# Reading a nanobody interface with a TfoX/Sxy family protein

The target is a TfoX/Sxy family protein from Xanthomonadales, possibly a single domain of it: MTQGRASKTNLASEYVAYIADQLSAHREVQVKRFFGGVALLANNIQFAIIMKDTLYFCVHPDNRQHYLDRGMGPFTYQTAKGTVSVQRYYEVPADILEDSEILASWMDIAMVDARQ

The starting binder is a nanobody (VHH) of 117 residues: QVQLVESGGGLVQSGDSLRLSCTASGRDAGGVLMGWYRQAPGKRRELVADIVSDTYPNYADSVKGRFTISRDNTKDTVYLQMNSLKPEDTAVYYCNAYNLESQRSYWGKGTQVTVSS

Computed backbone of the complex, before any changes:
Amino acid sequence: MTQGRASKTNLASEYVAYIADQLSAHREVQVKRFFGGVALLANNIQFAIIMKDTLYFCVHPDNRQHYLDRGMGPFTYQTAKGTVSVQRYYEVPADILEDSEILASWMDIAMVDARQ
Amino acid sequence: QVQLVESGGGLVQSGDSLRLSCTASGRDAGGVLMGWYRQAPGKRRELVADIVSDTYPNYADSVKGRFTISRDNTKDTVYLQMNSLKPEDTAVYYCNAYNLESQRSYWGKGTQVTVSS
Repeated sequence: MTQGRASKTNLASEYVAYIADQLSAHREVQVKRFFGGVALLANNIQFAIIMKDTLYFCVHPDNRQHYLDRGMGPFTYQTAKGTVSVQRYYEVPADILEDSEILASWMDIAMVDARQ
Repeated sequence: QVQLVESGGGLVQSGDSLRLSCTASGRDAGGVLMGWYRQAPGKRRELVADIVSDTYPNYADSVKGRFTISRDNTKDTVYLQMNSLKPEDTAVYYCNAYNLESQRSYWGKGTQVTVSS
């Protein structure tokens, strides 16, 4: 049941394990190393990343307001030229993580958005 | 469009250190995630290390504790400090950059590292 989740180095994070478990109740999720964090895939589609114990879903511009209305922002990181703001990935609100039915709905939307 | 230039390779003895650098340039260079891959003769290309910023690097198990990836916040440059080199580290080392927004990957031409016993 959970053997594949526990076998990778980055899967030892309590947060990563928690998120992967929550999402796997809805769809099978693959976890891969991704630039200092992890990427989450379903059906070979990268729909999410986890960076510094924060979950971000892939977001098409048409669905961006959905995140903005809840006060969520894009994934950001520092470079030589300042802060980069990645508009393709937005933080998933904590209250969504605690509601499995709503989380599943947001995950499905993110999978569609990732394909576009 | 991102161009990557690696430097710092060479021939060294087992136990020596080398420091590789990779500088990104071009229109989209400021926003890329960066890392290092290597390819030994007859083997497939493998991840060595990658990094988002200067905070959370990833390393292949075979180099953990010996190699350190870092990023210079004042330049678009990443470094790979390779300590305690072994003959099995001999490979062409490739810089990789990934733009999260466009989902595009870019590769350097590679720099040869040769470790003799």

The site combines strands and loops of the target. It includes the stretch from Arg33 to Gly37, the aromatic residues Phe75 and Tyr77, and the segment from Val86 to Tyr89. Numbering is sequential along each chain and follows no antibody scheme.

All structures here are models, and their implications for binding are estimates that no experiment has checked. Each design mutates the baseline, the best binder so far, and is compared with it.

## 1. Y59E

In CDR2, Y59E is predicted to leave binding about the same. The tyrosine only grazes target Arg33, and glutamate finds no steady partner. Elsewhere, binder Gln103 loses its hydrogen bond to target Arg88, at no evident cost. The baseline keeps Tyr59.

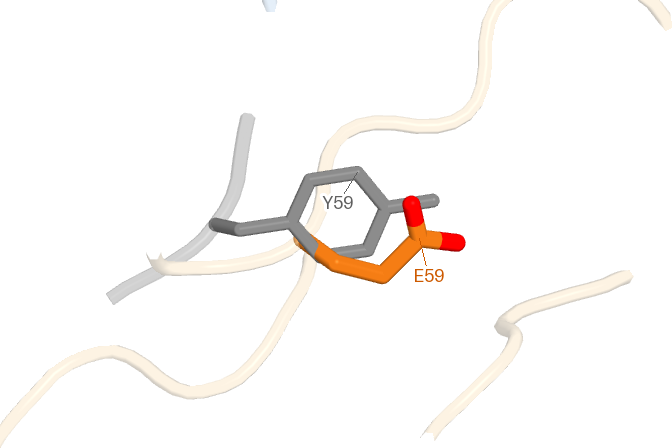
The Y59E mutation, with the old side chain in gray and the new in orange; target residues, blue in the close-ups, are too distant to appear here. Here and below, any dashes link polar atoms that lie close in one sampled model; a bond that most other predictions lack is treated as absent in the text.

## 2. N58H

The calculation disfavors N58H, also in CDR2. Asparagine rests against target Arg33 and Gly36, whereas histidine leaves the binder's placement uncertain. A ring may be too bulky so near the target backbone.

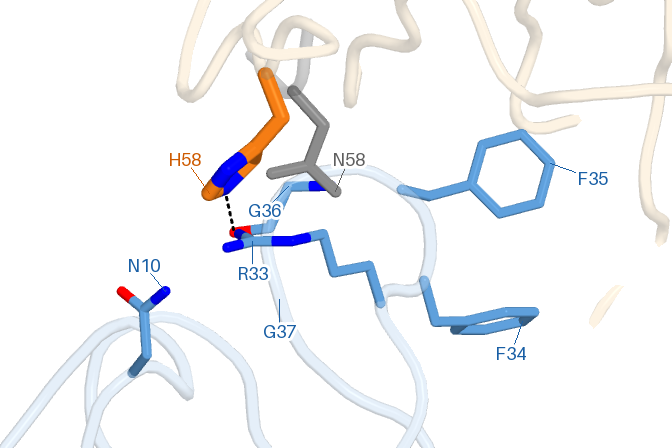
N58H beside the target stretch from Arg33 to Gly37.

## 3. L100H

L100H, in CDR3, is predicted to diminish binding greatly. Leucine nestles among target Phe34, Phe75, Val86 and Tyr89, and with histidine the model finds no reliable arrangement. This hydrophobic cluster probably offers little to compensate for burying polar ring nitrogens.

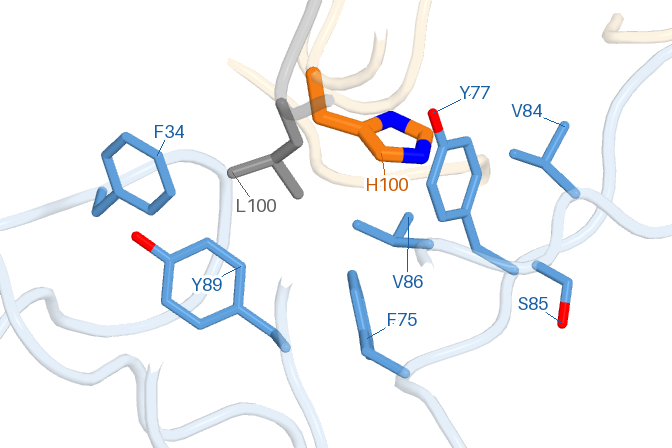
L100H, superimposed on the baseline pose, with target Phe34, Phe75, Val86 and Tyr89.

## 4. L33K

The CDR1 mutation L33K is disfavored by the calculation. Leucine lies against target Phe35 and Tyr77, while the lysine variant cannot be placed with confidence. A long, charged side chain may be hard to accommodate in this aromatic setting.

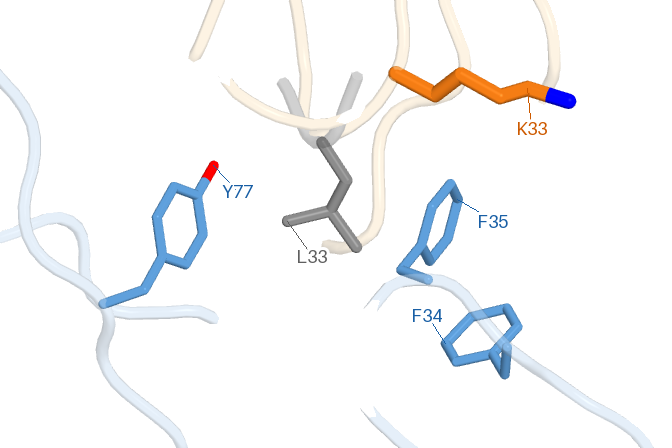
L33K near target Phe34, Phe35 and Tyr77.

## 5. S53N

S53N, in CDR2, is predicted to diminish binding. Serine makes only glancing contact with target Gln78, yet asparagine leaves the complex poorly defined. So little contact does not explain the loss.

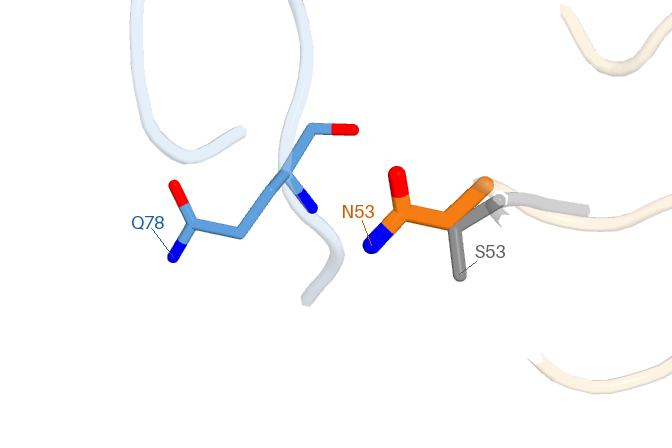
S53N next to target Gln78.

## 6. Q103F

The calculation disfavors Q103F in CDR3. Glutamine lies along target Arg88 and hydrogen-bonds to it; the phenylalanine variant has no dependable pose. The ring cannot make that bond, though design 1 loses it without penalty, so bulk or shape may also matter.

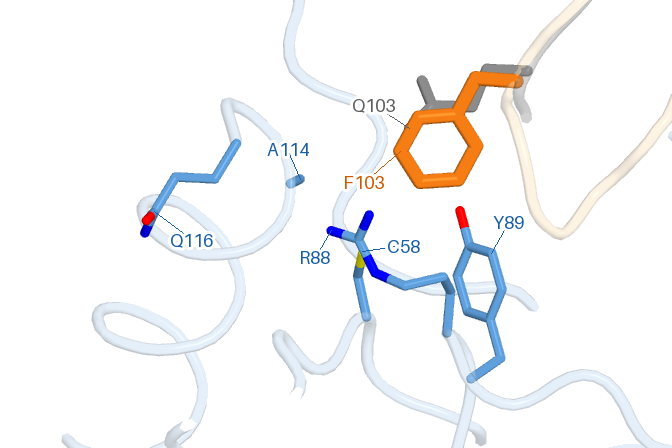
Q103F with target Arg88 and Tyr89 among its neighbors.

## 7. Y98D

Y98D, another CDR3 mutation, is predicted to diminish binding. Tyrosine leans on target Phe34 and Phe35, and with aspartate the docking becomes uncertain. A short carboxylate probably substitutes poorly for a flat ring against these nonpolar surfaces.

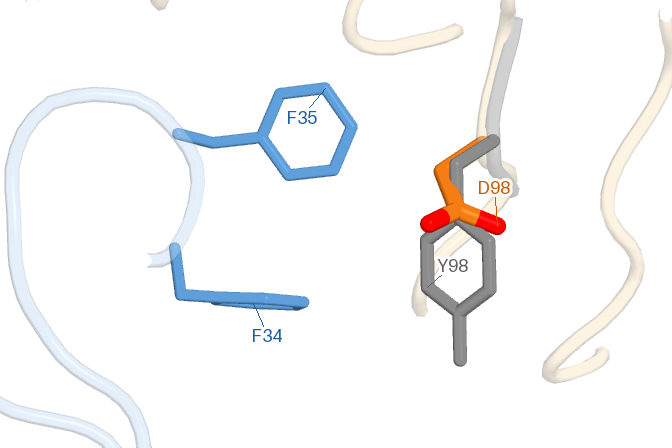
Y98D facing target Phe34 and Phe35.

## 8. D50F

In CDR2, D50F is strongly disfavored by the calculation. Aspartate hydrogen-bonds to the backbone of target Phe35 and Gly36 and also touches Phe35. Phenylalanine yields no trustworthy complex, plausibly because it adds bulk and leaves those backbone groups unpaired. Aromatic neighbors do not necessarily call for an aromatic partner.

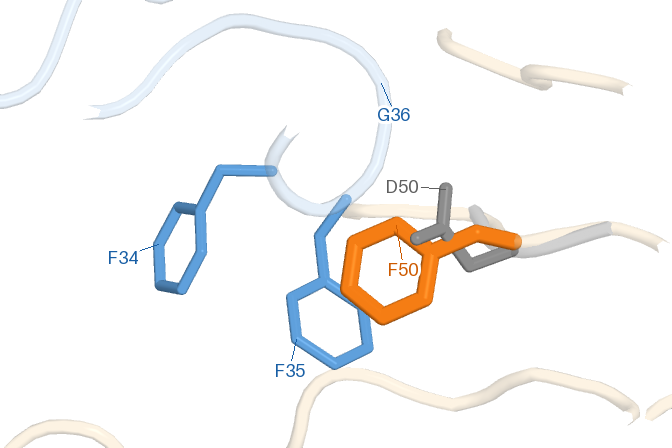
D50F, overlaid on the baseline pose, beside target Phe34, Phe35 and Gly36.

## 9. E101R

E101R, in CDR3, is predicted to diminish binding sharply. Glutamate touches target Gln87 and hydrogen-bonds to the backbone of Gln87 and Arg88. With arginine, the binder's position is unresolved. The swap replaces a hydrogen-bond acceptor with a donor and may bring positive charge close to target Arg88.

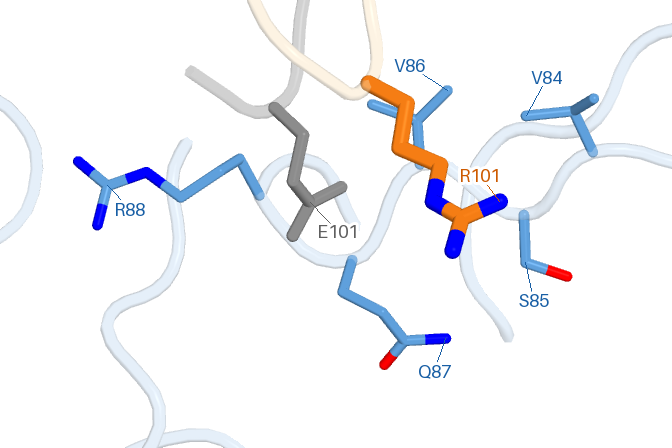
E101R along the target segment from Val84 to Arg88.

## 10. E101F

The calculation disfavors E101F. Glutamate's bonds to the backbone of target Gln87 and Arg88 again give way to an uncertain pose. Because phenylalanine is neutral, charge repulsion cannot explain both substitutions; the missing carboxylate is a likelier common cause.

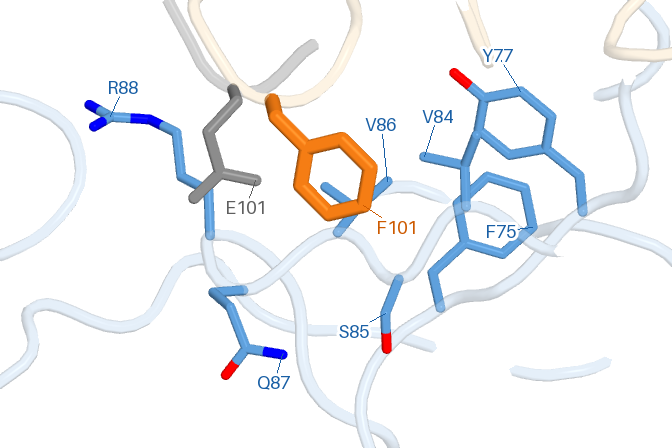
E101F, placed on the baseline pose, near target Val86, Gln87 and Arg88.

## 11. P57I

P57I, in CDR2, is predicted to boost binding. Proline and isoleucine alike merely brush target Gly36, and the gains appear elsewhere. Binder Tyr56 now meets target Met51 and Phe75, and binder Glu101 reaches target Val86. Removing proline's backbone constraint may let the neighboring tyrosine settle better. This design becomes the baseline.

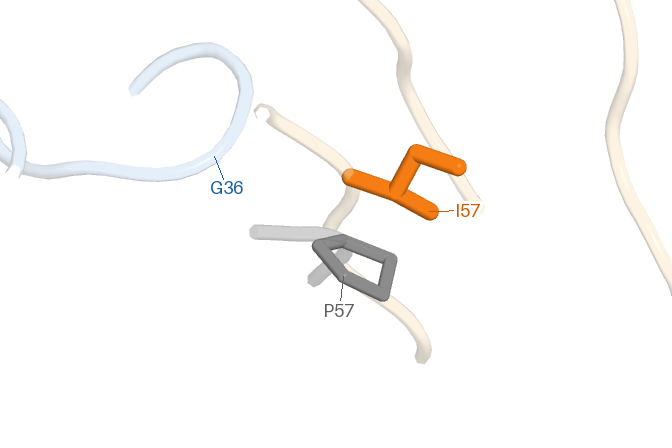
P57I near target Gly36.

## 12. V52L

The calculation strongly favors V52L in CDR2. Valine contacts target Phe35 and Tyr77; leucine keeps both and extends to Phe75. One extra carbon seems to fill this aromatic recess more completely. Nearby, binder Thr55 gains a hydrogen bond to target Lys52, and binder Tyr56 settles against target Gly36. Leu52 joins Ile57 in the baseline.

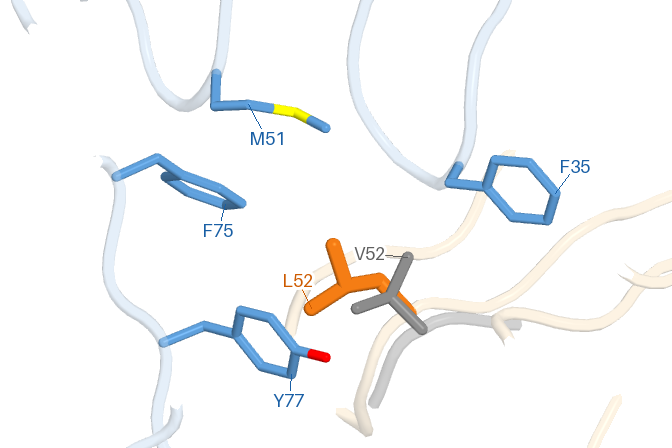
V52L among target Phe35, Met51, Phe75 and Tyr77.

## 13. E101L

E101L is predicted to diminish binding greatly. In this baseline, glutamate touches target Val86 and Gln87 while bonding to the backbone of Gln87 and Arg88. Leucine gives no well-defined complex. As with arginine and phenylalanine, the likely problem is that the side chain cannot accept hydrogen bonds.

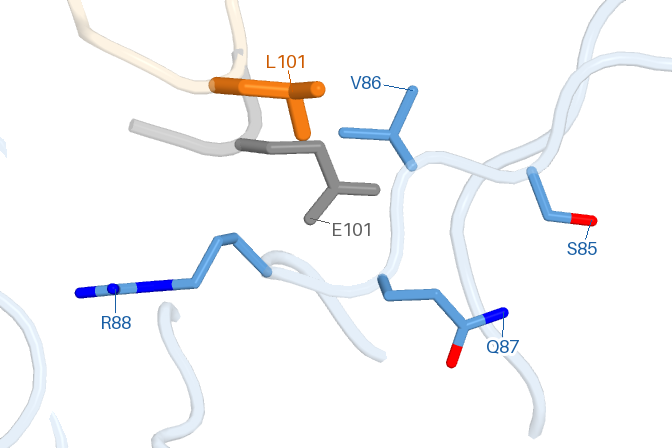
E101L beside target Ser85, Val86, Gln87 and Arg88.

## 14. N58V

N58V is strongly disfavored by the calculation. Asparagine here contacts target Arg33 and Gly36 and hydrogen-bonds to the backbone of Gly37, whereas valine only skims Arg33 and Gly36. Binder Asp50 trades its bonds to the target's Phe35 and Gly36 backbone for a salt bridge with Arg33. Binder Thr55 loses its bond to target Lys52, while binder Glu101 gains a backbone bond to target Arg88.

Together with the histidine result, this suggests that asparagine's particular shape and polarity help seat CDR2.

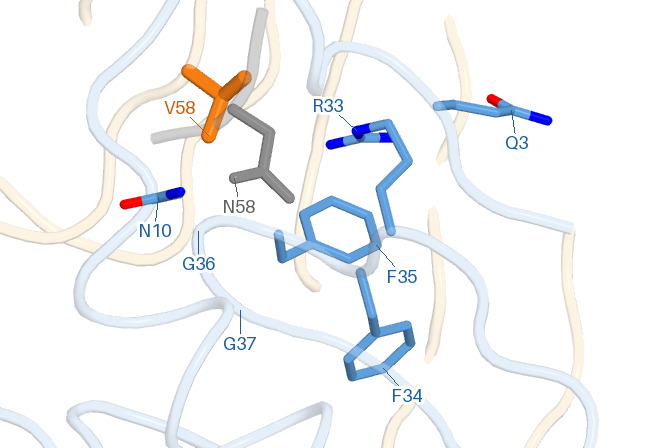
N58V with target Arg33, Gly36 and Gly37 among the surrounding residues.

## 15. L33G

L33G is predicted to boost binding. Leucine in this baseline rests on target Phe35, which glycine scarcely reaches. Binder Glu101 gains contact with target Arg88 but loses Val86. Binder Leu100 parts from target Tyr89, and binder Asp50 loses its bond to the backbone of target Gly36.

These changes do not readily explain the gain. Glycine may relieve crowding around binder Leu52 without the charge that lysine brings, but it is not tested alongside the original Val52. Gly33 enters the baseline.

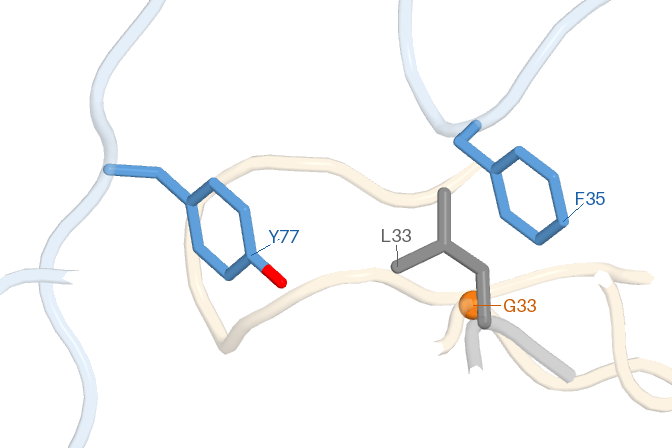
L33G near target Phe35 and Tyr77.

## 16. Y98H

The calculation is essentially indifferent to Y98H. Histidine preserves tyrosine's contacts with target Phe34 and Phe35, suggesting that a flat ring supplies what aspartate cannot. Binder Lys64 also ceases to sit near the like-charged target Arg33, with no net benefit. The baseline retains Tyr98.

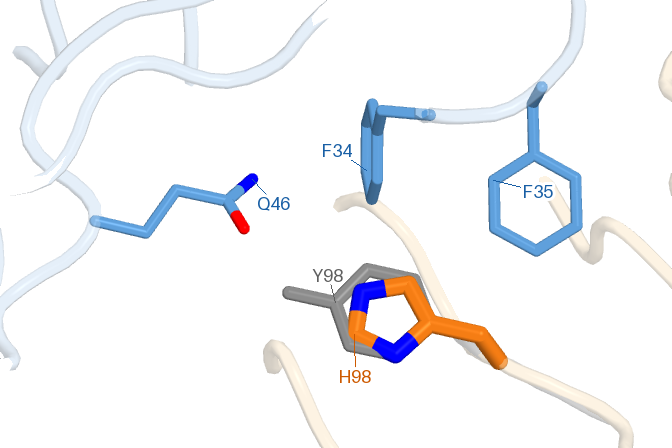
Y98H with target Phe34, Phe35 and Gln46.

## 17. S53L

S53L is predicted to diminish binding markedly. Serine lightly touches target Tyr77 and Gln78, while leucine presses against Thr79. Binder Thr55 loses its hydrogen bond to target Lys52, binder Tyr56 leaves target Tyr77, and binder Asn73 loses its backbone bond to target Lys81. Since asparagine is also disfavored here, a larger side chain may displace the loop. Ser53 stays.

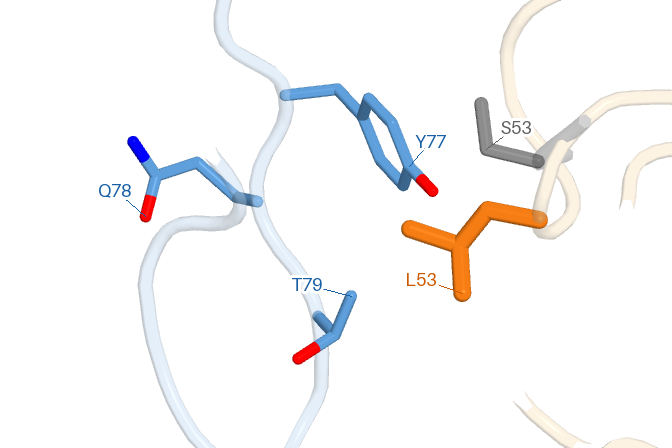
S53L beside target Tyr77, Gln78 and Thr79.

## The resulting binder

The best design overall is design 15, which carries P57I, V52L and L33G: QVQLVESGGGLVQSGDSLRLSCTASGRDAGGVGMGWYRQAPGKRRELVADILSDTYINYADSVKGRFTISRDNTKDTVYLQMNSLKPEDTAVYYCNAYNLESQRSYWGKGTQVTVSS

The calculation favors it strongly over the starting nanobody and models its interface with confidence.

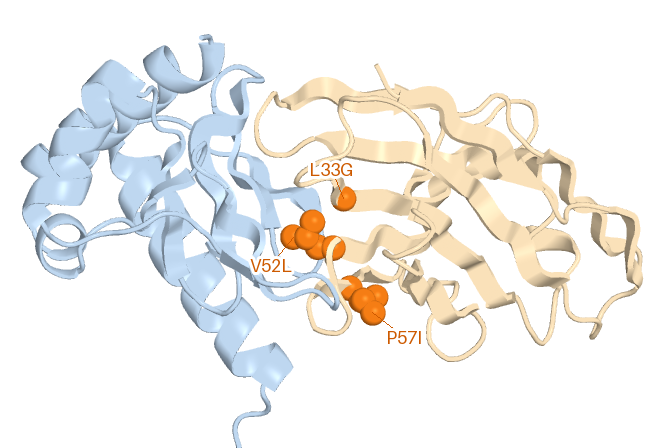
The final complex, with the target in pale blue, the binder in pale orange and the side chains that differ from the start as orange spheres.

## What this target wants from a binder

The predictions favor close-fitting side chains on the target's aromatic surface. Binder Leu52 spans target Phe35, Phe75 and Tyr77, and binder Leu100 meets target Phe34, Phe75 and Val86. Binder position 98 appears to need a ring, either tyrosine or histidine, against target Phe34 and Phe35. Binder Tyr56 also makes broad contact, although it is never mutated.

Around this surface, the predictions favor polar groups that pair with the target backbone: binder Asp50 with target Phe35, Asn58 with Gly37, and Glu101 with Gln87 and Arg88. Binder Gln103, which bonds to target Arg88 and Tyr89, is preferred over phenylalanine. At the binder's less directly engaged positions, the favored choices are a small serine at 53, isoleucine over proline at 57 and, with Leu52 and Ile57 present, glycine at 33.

The calculations argue against lysine at binder position 33, aspartate at 98, histidine at 100 and larger residues at 53. They also warn against replacing the backbone-bonding side chains with hydrophobic ones, or reversing the charge at 101.